Mutating a nanobody against a zinc-binding CMP/dCMP deaminase

The target, a zinc-binding CMP/dCMP deaminase or possibly one domain of it: METDTGFKAALEEAQKGSDEGGVPIGAALVAADGKVLGRGHNMRIQKSSATLHAEISALENAGRLSAASYRGATMYTTLSPCDMCTGACIMYKIKRVVIGMILPAFSLLPC

The starting binder, a nanobody of 114 residues: QVQLVETGGGLVQPGGSLRLSCTASGFTFSKRHMTWYRQAPGKQRELVAVIYSNGNETNYTDSVRGRFTISRDNTKNMVYLQMNSLKPEDTAVYYCNVVGNDSWGQGTQVTVSS

Modelled complex:
């Protein structure tokens, strides 16, 4: 599966989270052309943040991108997104989420 | 220097089982997530399984879920892959690795053939 690059980035983020003393949950946002747009890990412990989950970190670290950059992008995660992170993916129109090397867990469209 | 030595491959008939072992050194094993990859002839290397440093959490690619089990022994710096119900599609060279490392061991050949 061509998902190895995106999930590899998510795994590397999970490792960084563990190394920092946090939970080992990572995510990476990958464009349709395979470019990593942003990556991050859960910061619950590191920043005492209930909301800075891996997916949110990845979106924030991608920065401000054009709407076209998110079209066809895939969010790779090491753990299933919660309702908040699912909502963020929906708001960004990210239709594909790959969880733990499992085929896309759901289509986020349409609501 | 990261060193990874894979063993336990062989020739087995469909439906058979093999257990792969990986000896790892050159890093703090108990703090690192470990992986198994495989590379079939003419294909790119693919991630097969992950075991996180706490030893209780794992991920598997869909094609092996329910058939393969990754495990680790932090006291021996070893990671294992138990492969059951083997299929011809599982034929590949299998490699272990540590997350974030870009160099590879020699791997171990698994051949599933009647």

Residues are numbered sequentially along each chain, without an antibody numbering scheme. Every structure and outcome here is computed, a prediction that no measurement has verified.

The site combines a helical surface of the target, running from Phe7 to Asp19, with nearby loops, including the stretch from Gly100 to Leu103. At the start, the binder's CDR1 residues Lys31, Arg32 and His33 gather around target Gln15. Val50 and Tyr52 of CDR2 and Val99 of CDR3 surround target Leu11, while Asp102 of CDR3 forms a salt bridge with target Lys8. The binder's Asn59 and its framework residues Leu47, Asp62 and Arg65 meet the loop stretch.

All mutations are in the binder. Each candidate is made from, and compared with, the best design so far, called the baseline.

Candidate 1. In which direction do R32L in CDR1 and N59Y in CDR2 shift affinity for the target? Prediction: downward; affinity likely drops sharply. In the baseline, Arg32 lies against target Gln15 and hydrogen bonds to it, while Asn59 rests on target Gly100. The candidate cannot be placed reliably on the target. Leucine has no side-chain group to make that hydrogen bond, and tyrosine may be too large beside the loop, but we cannot divide the blame between them.

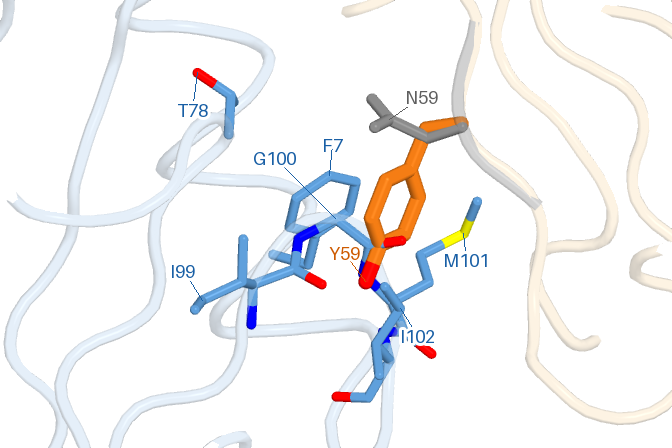
N59Y near target Phe7, Gly100 and Met101, with the candidate laid onto the baseline pose, the old side chain in gray, the new one in orange and target residues in blue. These views use one predicted model apiece and draw its polar contacts as dashes; only those that persist from model to model count as bonds in the text.

Candidate 2. Do N59V in CDR2 and V99Y in CDR3 bring about stronger binding than that of the baseline? Prediction: no, modelled binding weakens greatly. Asn59 starts against target Gly100, and Val99 against target Leu11 and Glu12. After the mutations, no dependable arrangement of the complex emerges. A large aromatic ring may not fit where compact valine meets the helix, though the loss of the polar amide at position 59 could also contribute.

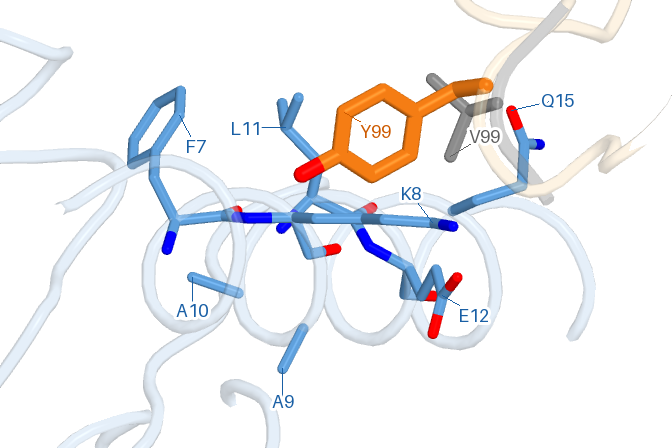
V99Y laid onto the baseline pose, near target Lys8, Leu11, Glu12 and Gln15.

Candidate 3. Do V99N and G100K, both in CDR3, disrupt the binder's association with the target? Prediction: yes, association is expected to be severely disrupted. Val99 covers target Leu11 and Glu12, and the binder's Gly100 only grazes Glu12. Lysine could in principle pair with that glutamate, but the candidate has no trustworthy binding position in which to show it. Asparagine puts a polar group against a leucine, and replacing glycine restricts the loop's backbone; either could be costly.

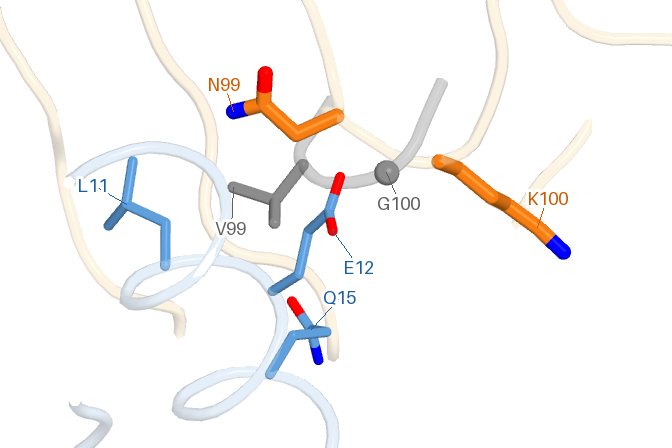
V99N and G100K laid onto the baseline pose, beside target Leu11, Glu12 and Gln15.

Candidate 4. What does K31N, in CDR1, do to binding? Prediction: it greatly impairs binding in the model. Lys31 hydrogen bonds to target Gln15 through its backbone, which asparagine could equally supply. Yet the candidate finds no convincing placement, and the contacts do not explain why. The baseline remains the starting design.

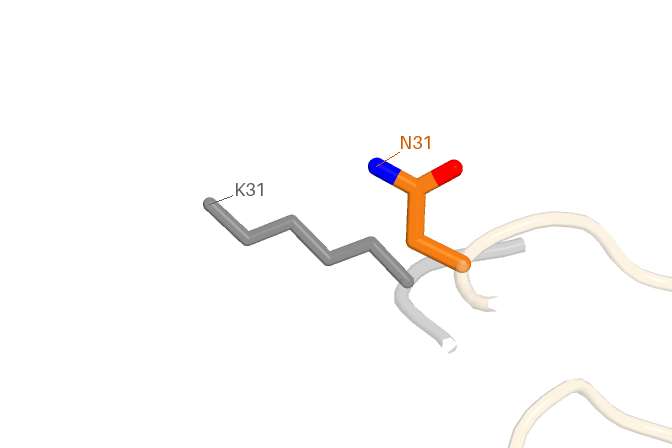
K31N, with no target residue close enough to be drawn.

Candidate 5. Would H33K in CDR1 and N59P in CDR2 disrupt binding to the target? Prediction: yes, binding is likely weakened. His33 originally lies against target Ala14 and Gln15, with a backbone hydrogen bond to Gln15, and Asn59 meets target Gly100. The candidate docks differently: Lys33 forms a salt bridge with target Asp83, and Pro59 sits against target Ile90. A new salt bridge need not be a gain when it comes at the expense of the original contacts.

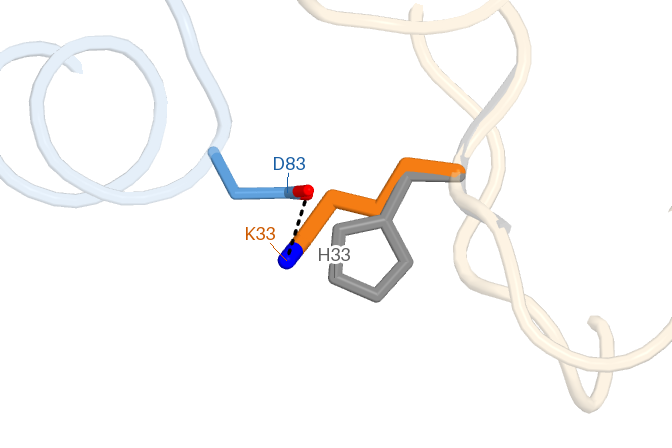
H33K and target Asp83, with the old binder laid onto the new pose.

Candidate 6. Which way does Y52H, in CDR2, move affinity? Prediction: downward; affinity likely falls a long way. Tyr52 leans on target Leu11, whereas with histidine the position of the whole binder becomes uncertain. Histidine keeps a ring, but a smaller and more polar one, which probably covers the leucine less well. Because this mutation comes alone, we can assign the loss to position 52.

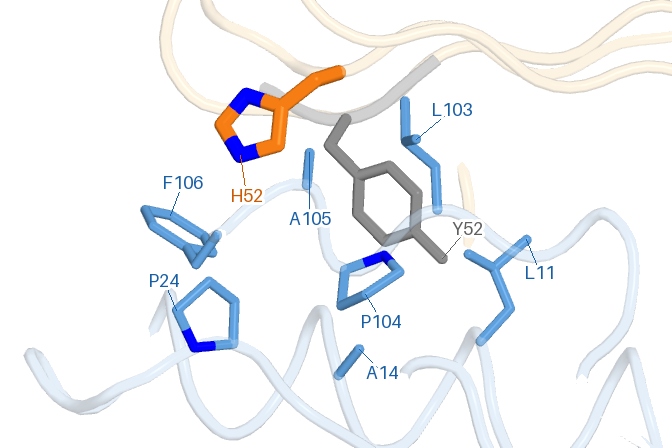
Y52H among target Leu11, Ala14, Pro24 and Leu103.

Candidate 7. Do R32K and H33I, both in CDR1, bring about stronger binding than that of the baseline? Prediction: yes, stronger binding is expected. Where Arg32 engages target Gln15, Lys32 instead forms a salt bridge with target Asp19. Ile33 keeps the contacts of His33 with target Ala14 and Gln15, including the backbone hydrogen bond, and offers the small alanine a fully nonpolar partner. Elsewhere, Tyr52 gains contact with target Thr78 and Val99 with target Gln15, while Asp62 leaves target Ile102. The charge pair and the nonpolar packing are both plausible causes, and neither is tested alone. This candidate becomes the baseline.

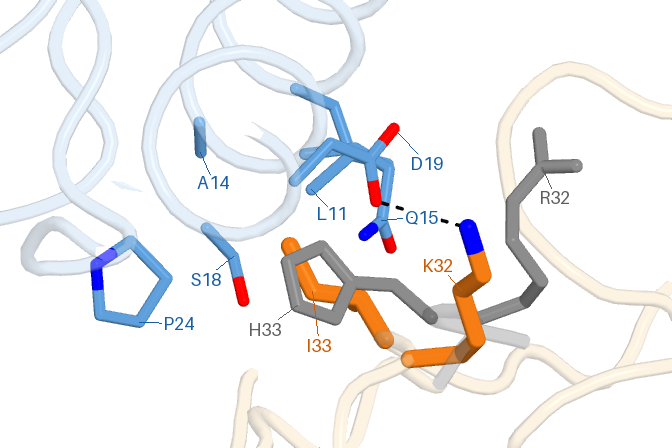
R32K and H33I beside target Ala14, Gln15, Ser18 and Asp19.

Candidate 8. Does K31N, now next to Lys32 and Ile33 in CDR1, disrupt association with the target? Prediction: no, association is likely promoted. Lysine and asparagine make the same backbone hydrogen bonds to target Gln15 and Ser18, so the contacts do not account for the gain. The same mutation is very damaging in candidate 4, which shows how much a predicted effect can depend on neighbouring residues. Asn31 is carried forward into the new baseline.

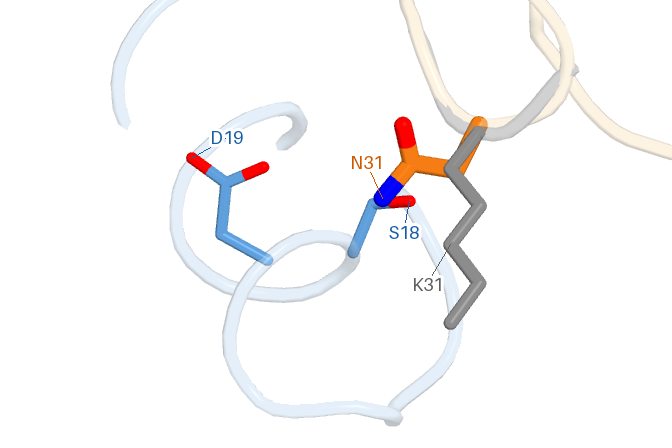
K31N near target Ser18 and Asp19.

Candidate 9. What does N54D do to binding, from its place in CDR2? Prediction: it impairs modelled binding. Neither Asn54 nor Asp54 holds a lasting contact with the target, so no lost interaction explains this. The mutation adds a negative charge with little change in shape. That charge might be unwelcome near a helix bearing target Glu12 and Asp19, or might alter the binder's loop, but both ideas are conjecture.

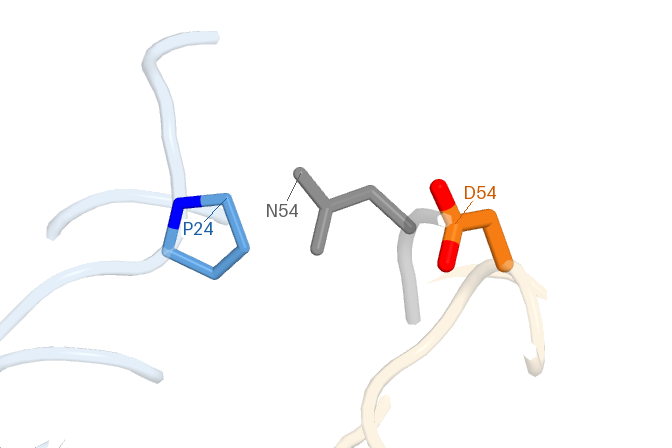
N54D near target Pro24.

Candidate 10. Would V99L, in CDR3, disrupt binding to the target? Prediction: yes, binding is expected to suffer badly. Val99 fits against target Leu11, Glu12 and Gln15, but the leucine version cannot be positioned with any assurance. Leucine is also nonpolar, though it is longer and branches farther from the backbone. We can infer that this spot selects for shape as well as hydrophobicity.

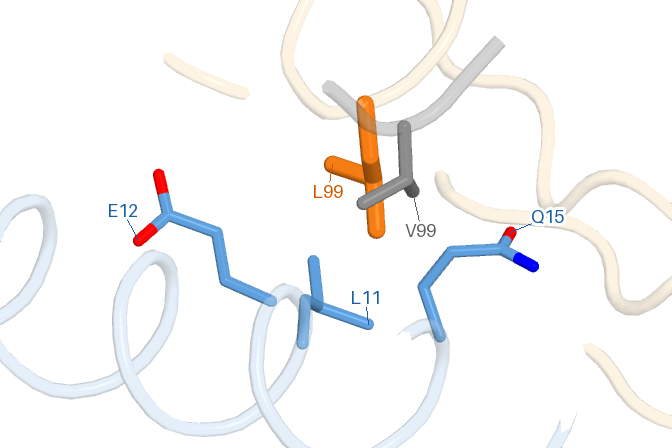
V99L facing target Leu11, Glu12 and Gln15.

Candidate 11. In which direction does S53P, in CDR2, shift affinity? Prediction: upward; affinity likely rises. Ser53 only brushes target Ser18 and Pro24, whereas Pro53 settles against Pro24. Its ring probably supplies a better nonpolar surface for the target's proline, and may also stiffen CDR2 in a suitable shape. The baseline now includes Pro53.

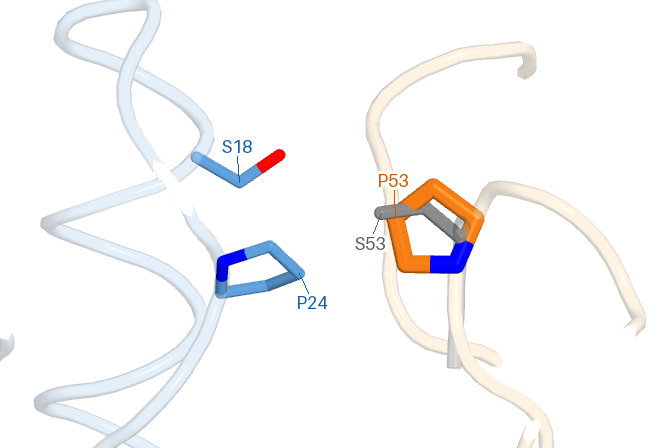
S53P beside target Ser18 and Pro24.

Candidate 12. Does V50L, in CDR2, bring about stronger binding than that of the baseline? Prediction: no, binding likely weakens. Val50 touches target Leu11 and Met101, and Leu50 keeps these while also reaching target Phe7. However, the binder's Tyr52 loses target Leu11 and Thr78 and meets Pro24 instead. The longer side chain seems to gain its own contact by displacing a more valuable one nearby.

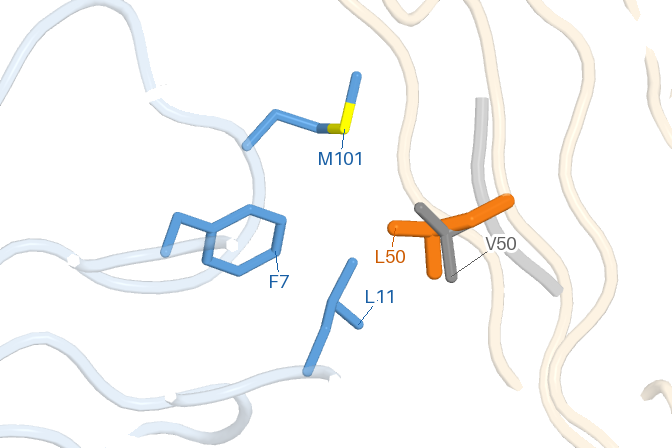
V50L among target Phe7, Leu11 and Met101.

Candidate 13. Does N59F, in CDR2, disrupt association with the target? Prediction: yes, modelled association is strongly disrupted. Phe59 lies against target Gly100 just as Asn59 does, so we must look further away. Tyr52 leaves target Leu11 and Thr78 for Pro24, touching it and hydrogen bonding to its backbone, while the binder's Pro53 loses its contact with Pro24. The bulky ring probably shifts how CDR2 sits. As in candidate 12, the predicted loss accompanies the departure of Tyr52 from Leu11.

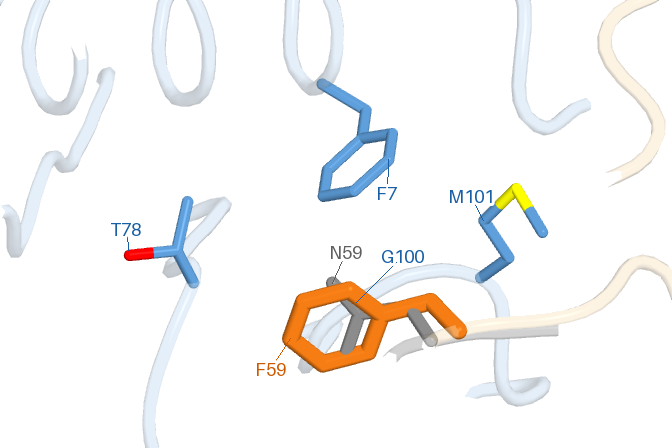
N59F near target Phe7, Thr78, Gly100 and Met101.

Candidate 14. What does N31R, in CDR1, do to binding? Prediction: it leaves computed binding about unchanged. Arg31 retains the backbone hydrogen bonds of Asn31 to target Gln15 and Ser18 and adds a hydrogen bond to the backbone of Ser18. The binder's Asp62 also gains contact with target Leu103. These additions bring no evident benefit, perhaps because holding a long, flexible side chain in place has its own cost. The baseline keeps Asn31.

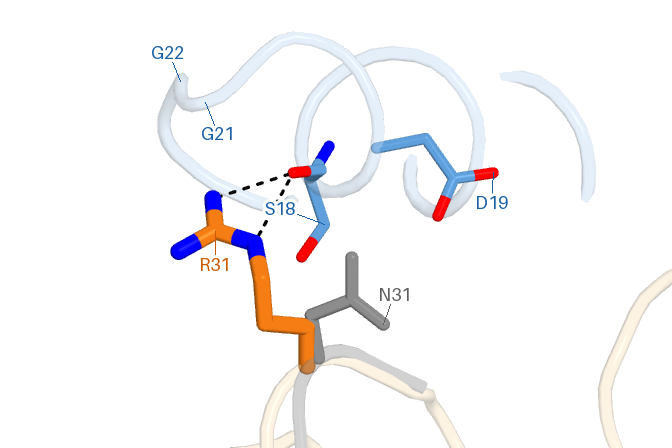
N31R near target Ser18, Asp19, Gly21 and Gly22.

Candidate 15. Would K32R in CDR1 and P53S in CDR2, both returns to the starting residues, disrupt binding? Prediction: yes, binding is likely reduced. Arg32 rests against target Gln15 and gives up the salt bridge that Lys32 makes with target Asp19, despite carrying the same charge. Ser53 merely skims target Ser18 and Pro24, losing the proline's firmer contact. Candidate 11 already favors proline over serine, so we cannot tell how much the arginine adds to the loss.

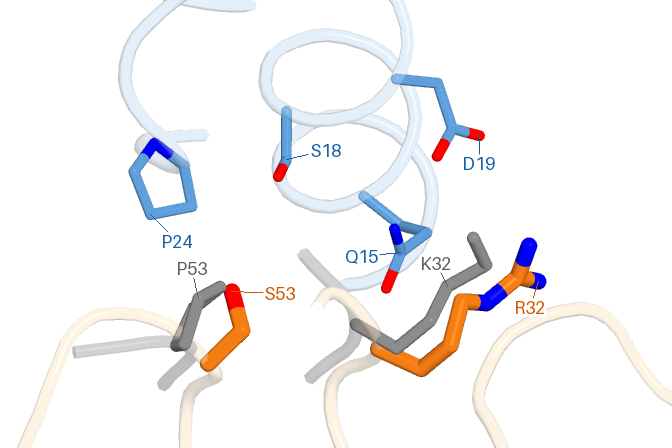
K32R and P53S with target Gln15, Ser18, Asp19 and Pro24.

Candidate 16. Which way do Y52S and N59P, both in CDR2, move affinity? Prediction: downward; affinity likely drops steeply. Tyr52 spans target Leu11 and Thr78, while the small Ser52 keeps no consistent hold on the target. Pro59 makes only glancing contact with target Gly100 and Met101, where Asn59 rests on Gly100. Losing the aromatic ring fits the result of candidate 6, but the proline may share responsibility.

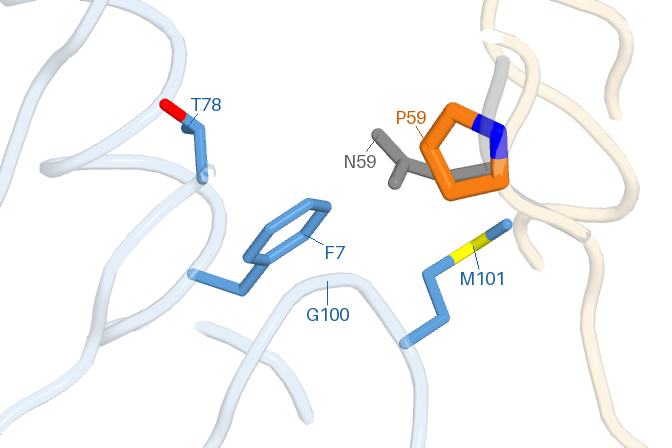
N59P near target Phe7, Thr78, Gly100 and Met101.

Candidate 17. Does V99S, in CDR3, bring about stronger binding than that of the baseline? Prediction: no, expected binding is far weaker. The contacts of Val99 with target Leu11, Glu12 and Gln15 give way to a complex with no reliable arrangement. Serine is probably too small and polar to cover this patch. Taken with leucine in candidate 10, it suggests a narrow tolerance on either side of valine's size.

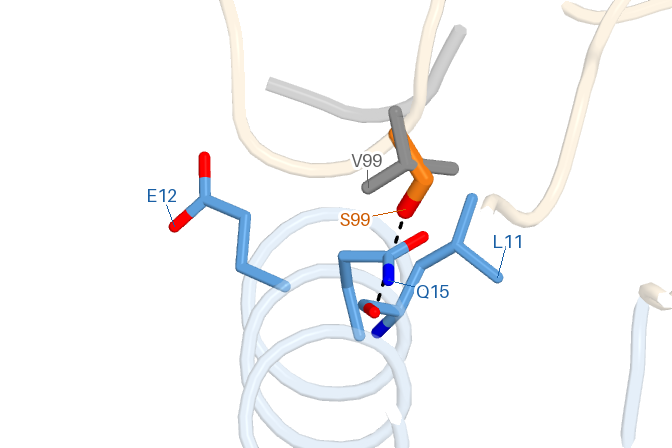
V99S facing target Leu11, Glu12 and Gln15.

The best design overall is candidate 11, which carries K31N, R32K, H33I and S53P: QVQLVETGGGLVQPGGSLRLSCTASGFTFSNKIMTWYRQAPGKQRELVAVIYPNGNETNYTDSVRGRFTISRDNTKNMVYLQMNSLKPEDTAVYYCNVVGNDSWGQGTQVTVSS

It is predicted to bind far better than the starting design, and its modelled interface is moderately confident.

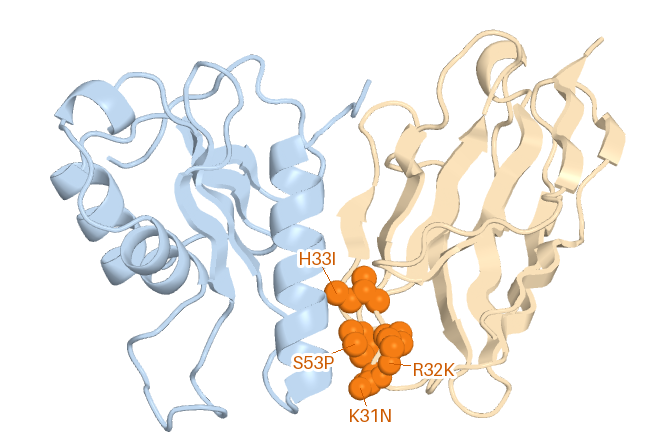
The whole final complex, with the target in pale blue, the binder in pale orange and the side chains that differ from the start as orange spheres.

What, then, does this target want from a binder? The predictions favor a closely fitted nonpolar cluster around target Leu11, with compact valines at binder positions 50 and 99 and tyrosine at 52. Framework Leu47 extends this surface over target Phe7 and Met101, although it is never varied. Proline at 53 suits target Pro24, and asparagine at 59, beside target Gly100, outperforms every candidate that replaces it.

In CDR1, the predictions favor Lys32 paired with target Asp19 and Ile33 against target Ala14 and Gln15, taken together. With that pair in place, asparagine or arginine serves at position 31, whose backbone holds target Gln15 and Ser18. They disfavor a larger or polar side chain at 99, leucine at 50, a smaller residue at 52, aspartate at 54 and a bulky ring at 59. They also caution against gaining a new contact at the price of pulling the binder's Tyr52 away from target Leu11.